Student: The target is a cyanophage baseplate Pam3 plug gp18 domain-containing protein from Bacillales, with this sequence: MHIEIIKEEIPYRFEMELAKELFTFEVHYNKRYDFFTIGIEKDGQVIVVGEKVVLDSPLFYALNDKRLPKVTITPKDNSGSETRITFENLGETVLLEIGGLL

The starting design is a minibinder of 93 residues: DEEEIPEELKEALEKLAEEIDEIIDKYYDKLSEEELEEKLQEFIKKEVEKLAKRFGMSPKEVLKALFEVVAEEIPISFYFPPGGFSIYLDPEQ

Folding the sequences together gives this model.
């Protein structure tokens, strides 16, 4: 299970239900340095702005906040050969994978 | 309720972003990640509170505006616990 990013629509916001809770995500792309960022809100409250999406690094890993999703969201390479996330490989060989309950 | 960021606020936010970048450049090789985050937190809190008062905004609104103006130029994330905010450095890729 993974989160779909529509690269052609960036920047955009979308809602998603995770572990029976509703979140709003905001996706941005930095074309100067070729990386993505994700912001997250819950119940109209902004929790994080500008979280960089990094291969094998769970989103929001540095935070212990009960408002965050009760699942892990980790960018994962499904090809075995990618070393970083690029505009080209996100949504292709690299997917934002949803893990088990926390 | 402005649909666009006032030019005076935009200029102040651009200056703030430049100062953030200067702090990172100066201390990146001299401080631990935690020490640099603490230094940035202290600086950003002070500057954001000044801008919030000057422009009649909440600190959270100022930080969101900062991200929208300079998101592509600074390697930090903003976390908003109840009653405040903190920053952390983005992981390297």
């Amino acid at each position: 299970m993974h989160i779909e990013i529509i690269k052609e629509e960036i920047p955009y916001r979308f809602e998603m239900e995770l572990a029976k809770e509703l979140f709003t995500f905001e996706v941005h792309y930095n074309k100067r340095y070729d990386f993505f960022t994700i912001g997250i809100e819950k119940d109209g409250q902004v929790i994080v702005v500008g979280e960089k999406v990094v291969l094998d690094s769970p989103l929001f890993y540095a935070l212990n906040d009960k408002r965050l999703p009760k699942v892990t969201i980790t960018p994962k390479d499904n090809s075995g050969s990618e070393t970083r996330i690029t505009f080209e490989n996100l949504g292709e060989t690299v997917l934002l994978e949803i893990g088990g309950l926390l | 309720d402005e649909e666009e960021i006032p030019e005076e606020l935009k200029e102040a936010l651009e200056k703030l972003a430049e100062e953030i970048d200067e702090i990172i450049d100066k201390y990146y090789d001299k401080l631990s990640e935690e020490e640099l985050e603490e230094k940035l937190q202290e600086f950003i809190k002070k500057e954001v509170e000044k801008l919030a008062k000057r422009f009649g905004m909440s600190p959270k609104e100022v930080l969101k505006a900062l991200f929208e103006v300079v998101a592509e130029e600074i390697p930090i994330s903003f976390y908003f616990p109840p009653g405040g905010f903190s920053i952390y450095l983005d992981p390297e890729q």

How does it sit on the target?

Tutor: It has no reliably predicted placement, so we begin without contacts to reason from. Every structure and binding outcome we discuss is computed, not measured.

Student: The first trial makes the binder substitutions Tyr79Gln and Glu92Lys. Does it bind more tightly or more loosely?

Tutor: Neither; it is predicted to bind about as well. The binder trades a ring for an amide in its first strand and reverses a loop charge, but its placement stays uncertain. The starting sequence remains our working design, the best so far.

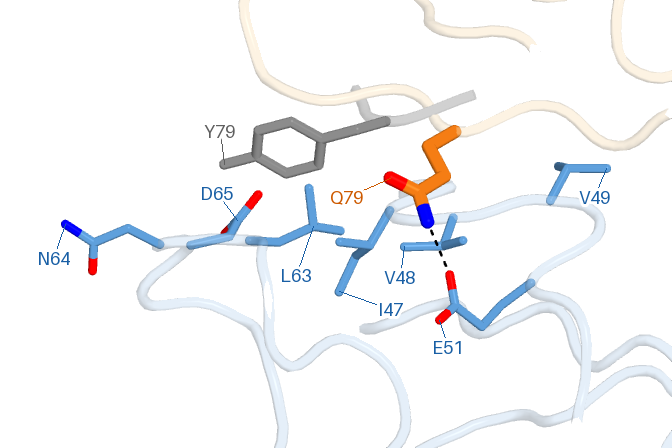
Tyr79Gln, with the old side chain in gray, the new in orange, and target residues including Ile47, Val48 and Asp65 in blue. Throughout, dashed lines are the polar contacts of just the one model drawn; a bond that most other predictions lack is treated as absent in the text.

Student: Is it correct that Ile76Val with Gln93Glu outperforms the working design?

Tutor: No, predicted performance is on par. Trimming a strand side chain and making the binder's last residue acidic leaves the pose unresolved, and neither substitution is kept.

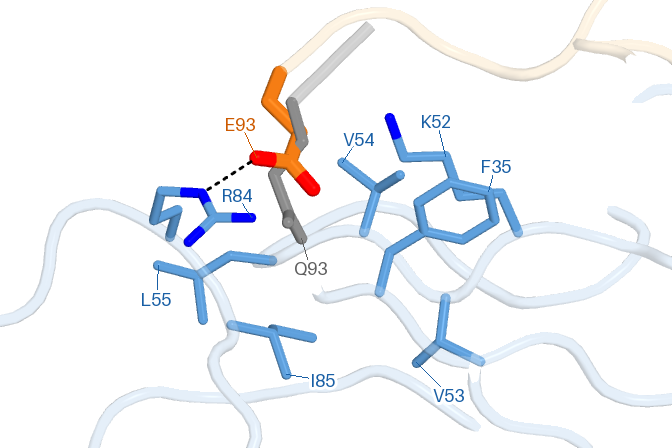
Gln93Glu, with target residues including Phe35, Lys52 and Arg84.

Student: After Glu72Thr, how well does the binder bind?

Tutor: Probably about as well as before. This loop position does now have a modelled contact: Thr72 rests against the target's Asn30 and hydrogen-bonds to it through the binder's backbone. That brings no clear advantage, so Glu72 stays.

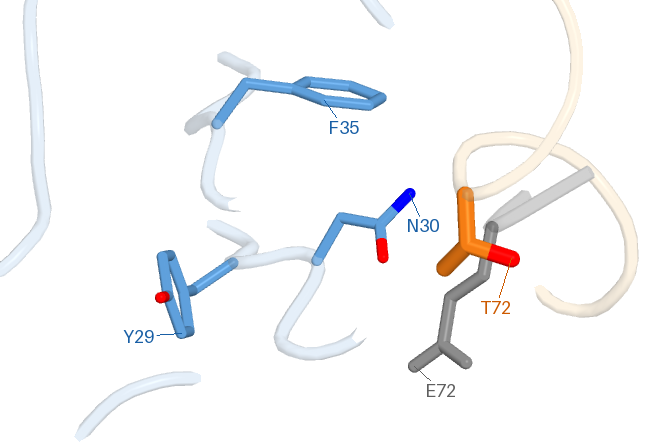
Glu72Thr beside target residues Tyr29, Asn30 and Phe35.

Student: Describe the change in predicted affinity from Glu73Ala with Tyr79Arg.

Tutor: Predicted affinity falls. The binder loses a negative charge in a loop and gains a positive one in its first strand. Neither design has a dependable pose, so contacts cannot explain the decline. Both substitutions are dropped.

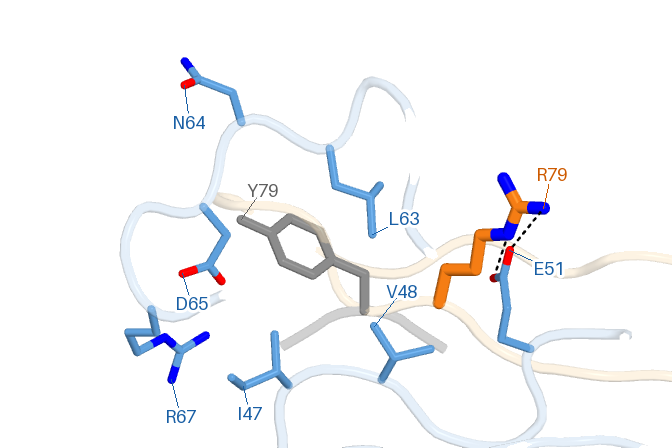
Tyr79Arg, with target residues including Ile47, Leu63 and Asp65.

Student: Does the Glu73Gln variant bind less or more avidly than the working design?

Tutor: About equally avidly, by prediction. Glutamine removes the loop residue's charge while keeping its length. The binder still finds no definite site, and the working design stands.

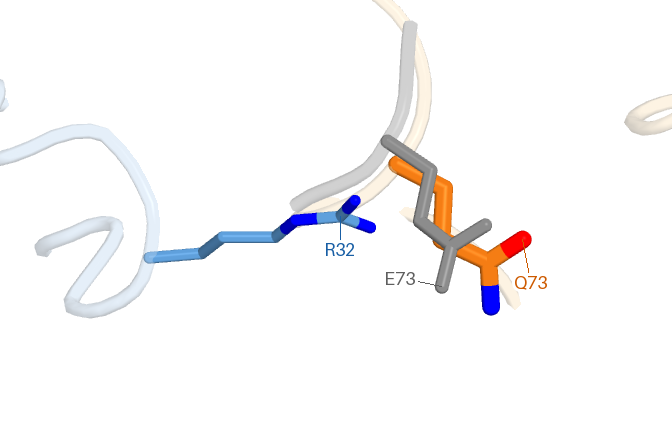
Glu73Gln near the target's Arg32.

Student: Do Pro6Ser and Val69Pro make binding tighter or looser?

Tutor: Neither; computed binding is much the same. One removes a proline from an early loop, and the other puts one into the third helix, where proline is usually disruptive. Neither new residue touches the target consistently, and neither is retained.

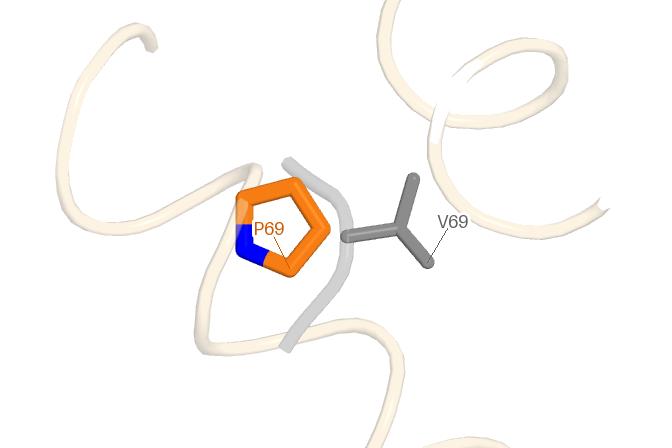
Val69Pro, with no target residue close enough to be drawn.

Student: Would it be correct to say that Gln93Trp outperforms the working design?

Tutor: No, it is predicted to underperform. It puts a bulky aromatic group at the binder's end, but with no trustworthy pose before or after, the cause is unclear. Gln93 stays.

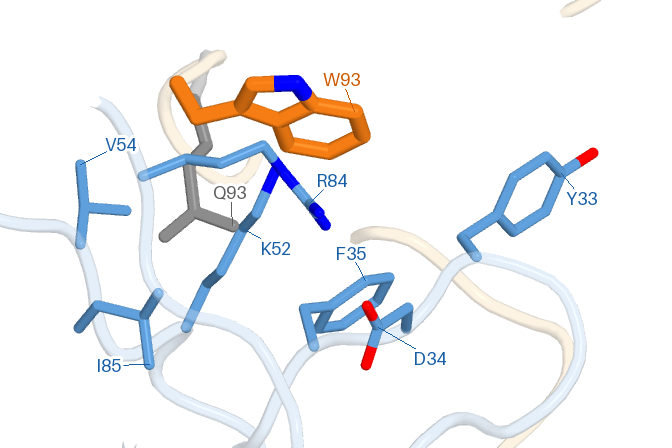
Gln93Trp, with target residues including Tyr33, Phe35 and Lys52.

Student: How well does it bind after Phe80Tyr?

Tutor: Probably about as well as before. Adding a hydroxyl to this ring, in the loop just past the binder's first strand, leaves the predicted placement unsettled. We keep Phe80.

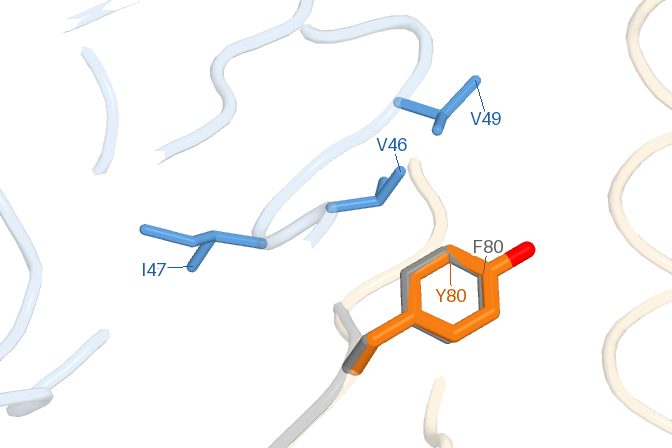
Phe80Tyr beside target residues Val46, Ile47 and Val49.

Student: What happens to predicted affinity with Lys64Tyr and Asp90Asn?

Tutor: It rises sharply, and the binder now has a defined pose. Tyr64, in the third helix, lies against the target's Val46 and hydrogen-bonds to its Glu41. Asn90, in a loop near the binder's end, rests on the target's Lys52 and hydrogen-bonds to the backbone of that residue and Gly50.

Tyrosine plausibly suits a nonpolar patch with a polar rim, and asparagine can donate side-chain hydrogen bonds where a charged aspartate cannot. The substitutions arrive together, so neither gets sole credit. Both enter the working design.

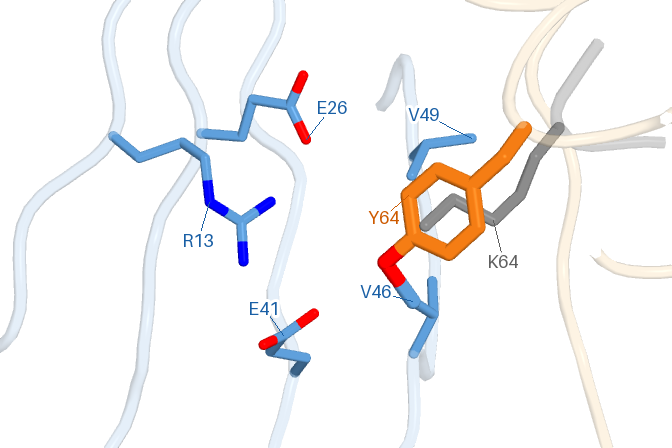
Lys64Tyr, with target residues including Glu41, Val46 and Val49.

Student: With Phe67Ile and Asn90Asp, does it bind less or more avidly than this new working design?

Tutor: Far less avidly, the prediction says. Phe67, in the third helix, sits against the target's His28, Val49 and Gly50, whereas isoleucine only grazes that area. Asp90 still meets the target's Lys52 but loses the hydrogen bonds to its backbone and Gly50's. The binder's Ala71 and Glu72 also lose contacts with the target's His28 and Lys31, respectively. The missing ring, the missing amide or both could be responsible, so Phe67 and Asn90 stay.

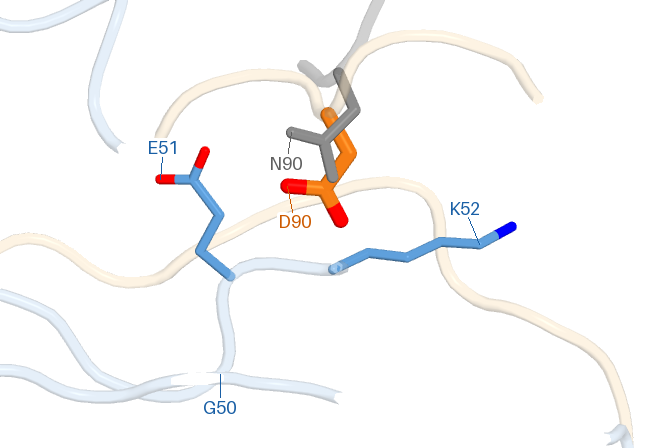
Asn90Asp near target residues Gly50, Glu51 and Lys52, with the old binder laid onto the new pose.

Student: Does Glu73Asp bind more tightly or more loosely?

Tutor: Much more loosely, as modelled. The binder's Glu73 brushes the target's Asn30, Arg32 and Tyr33, while the shorter aspartate skims only Tyr33. Other losses may matter more: the binder's Asp21 gives up a salt bridge to target Arg32, Ala71 leaves target His28, and Glu72 loses its backbone hydrogen bond with target Lys31. Perhaps a charge held closer to the backbone unsettles the loop. The substitution is discarded.

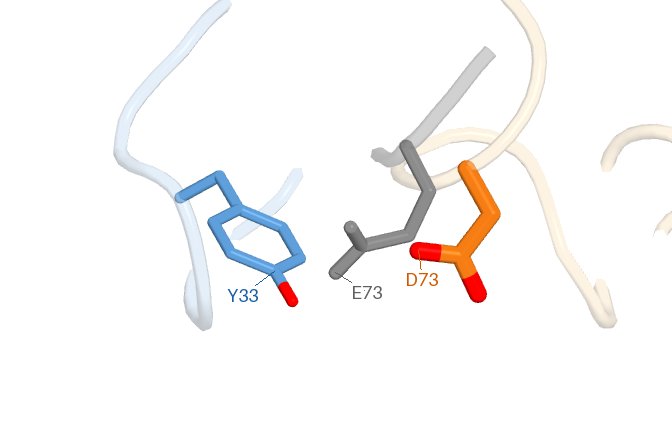
Glu73Asp near the target's Tyr33, with the old binder laid onto the new pose.

Student: Is it correct that Glu73Tyr outperforms the working design?

Tutor: Yes, it is predicted to bind better. Where glutamate makes only glancing contacts, Tyr73 settles against the target's Arg32. An aromatic ring offers arginine a broad surface to lie on, which may explain the gain. Tyr73 is carried forward.

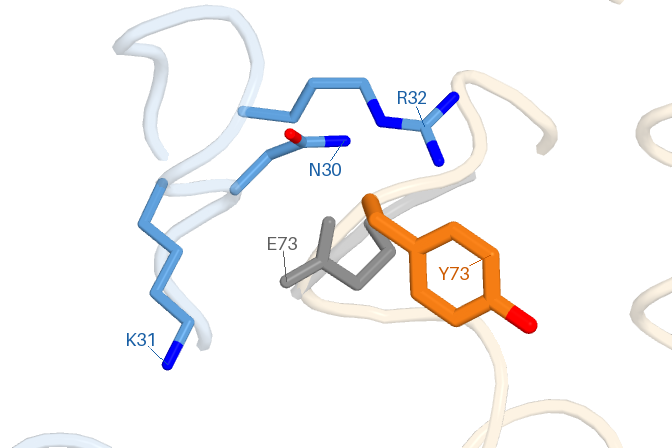
Glu73Tyr beside target residues Asn30, Lys31 and Arg32.

Student: After Asp1Gly and Phe78Ile, how well does it bind?

Tutor: Probably better than before, according to the prediction. The binder's first residue has no lasting target contact in either form. In the first strand, Ile78 does what phenylalanine does, touching the target's Val49 and pairing with its backbone. The binder's Gln93 meanwhile leaves target Arg84 and gains a backbone hydrogen bond to target Lys52. Isoleucine's branched side chain favors strands, which might help, but the contacts do not settle the cause. Both substitutions join the working design.

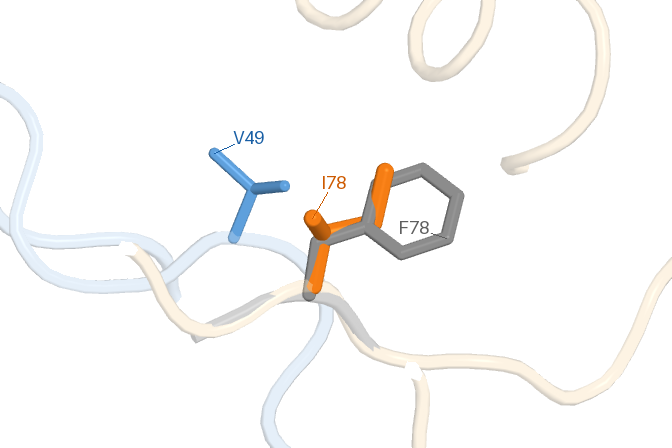
Phe78Ile beside the target's Val49.

Student: Describe the change in predicted affinity from Phe80Met.

Tutor: Predicted affinity falls steeply. The binder's Phe80 covers the target's Val46 and Ile47. Methionine keeps the backbone hydrogen bonds to target Ile47 and Arg67, but its packing is limited to Val46. Elsewhere, the binder's Pro75 parts from target Phe35 and Gln93 loses its bond to target Lys52, and new contacts at binder Tyr64 do not compensate. The flat ring seems to fit this patch better than a flexible chain, and it stays.

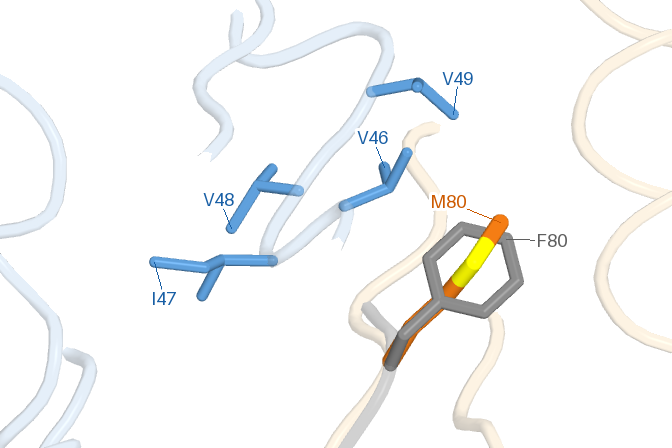
Phe80Met, with target residues Val46, Ile47, Val48 and Val49.

Student: With Ser77Arg and Phe80Met together, does it bind less or more avidly than the working design?

Tutor: About equally avidly, as computed. Met80 again lacks the packing against target Ile47. In the first strand, however, where Ser77 touches only the target's Gly50, Arg77 also reaches its Val48 and forms a salt bridge with its Glu51. Since Phe80Met alone fares so poorly, arginine appears to make up the loss, plausibly through those contacts. The pair only draws level, so neither is adopted.

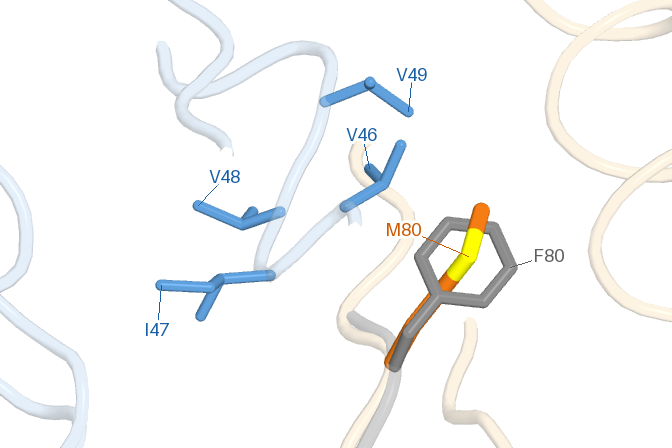
Phe80Met in the paired trial, with target residues Val46 through Val49.

Student: Is binding tighter or looser with Tyr79His and Pro91Leu?

Tutor: Neither; it is expected to be about the same. His79 preserves tyrosine's hydrogen bond to the target's Asp65 and its contacts with target Ile47 and Leu63, though not Val48. Leu91, in the binder's tail, loses proline's hold on target Lys52, and Gln93 lets go of it too. The binder's Tyr64 shifts and gains hydrogen bonds to target Arg13 and Glu26, which may offset the losses. The working design is unchanged.

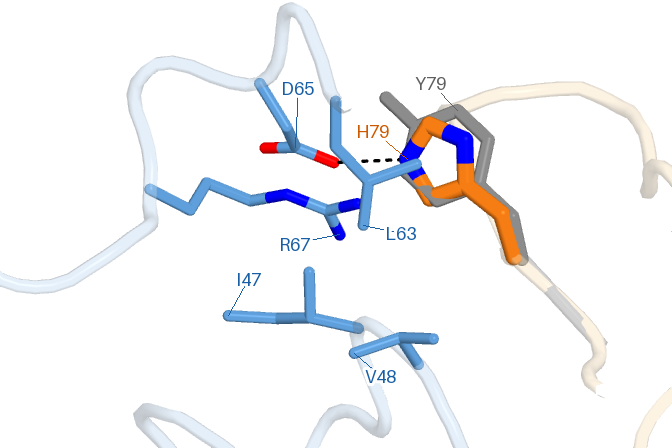
Tyr79His, with target residues including Ile47, Leu63 and Asp65.

Student: Is it correct to say that Glu68Met with Phe80Arg outperforms the working design?

Tutor: No, it is predicted to underperform by a wide margin, and its pose becomes uncertain. Glu68, in the third helix, lies near a like charge, the target's Glu26, but also hydrogen-bonds to target His28, so replacing it removes a bond along with a possible repulsion. Arg80 puts a charge where phenylalanine covers the target's nonpolar Val46 and Ile47. That looks unfavorable, although this trial cannot separate the two effects. Neither is kept.

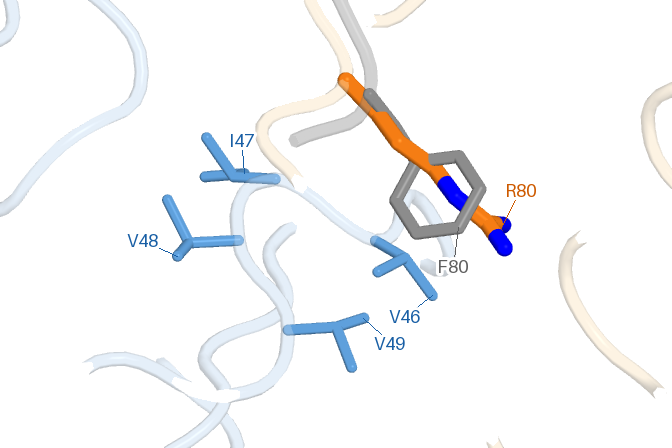
Phe80Arg, with target residues Val46, Ile47, Val48 and Val49.

Student: Which design comes out best overall?

Tutor: The one carrying Asp1Gly, Lys64Tyr, Glu73Tyr, Phe78Ile and Asp90Asn. It is predicted to bind far better than the start, with a confidently modelled interface. Its sequence is: GEEEIPEELKEALEKLAEEIDEIIDKYYDKLSEEELEEKLQEFIKKEVEKLAKRFGMSPKEVLYALFEVVAEYIPISIYFPPGGFSIYLNPEQ

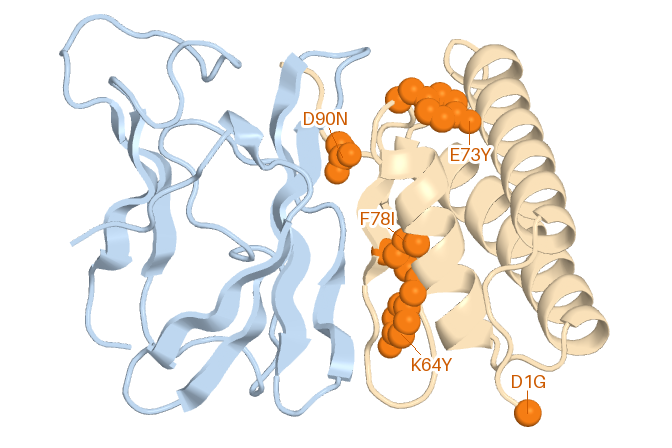
The whole final complex, with the target in pale blue, the binder in pale orange, and side chains that differ from the start as orange spheres.

Student: So what does this target want from a binder?

Tutor: The predictions favor backbone pairing along the target's strand from Val46 to Val49, with nonpolar side chains covering it. The binder's Ile78 and Phe80 supply both. Between them, Tyr79 offers a ring that hydrogen-bonds to target Asp65, a role histidine also appears able to fill. From the binder's third helix, the aromatic Tyr64 and Phe67 cover target Val46, His28 and Val49, though each is only ever changed alongside position 90.

Around that core, they favor an aromatic ring at binder position 73 against target Arg32, which also forms a salt bridge with binder Asp21, while binder Glu72 pairs with the backbone of target Lys31 and Arg32. The favored design also has an amide at position 90, bonding to the target's backbone at Gly50. Arginine at binder position 77, facing target Glu51, looks useful, but that evidence comes only from a design containing Met80.

The predictions argue against shortening binder residue 73 to aspartate or simply replacing the Phe80 ring with methionine. They also strongly disfavor Phe67Ile with Asn90Asp, and Glu68Met with Phe80Arg, two pairs that each take an aromatic ring away from the target's nonpolar strand.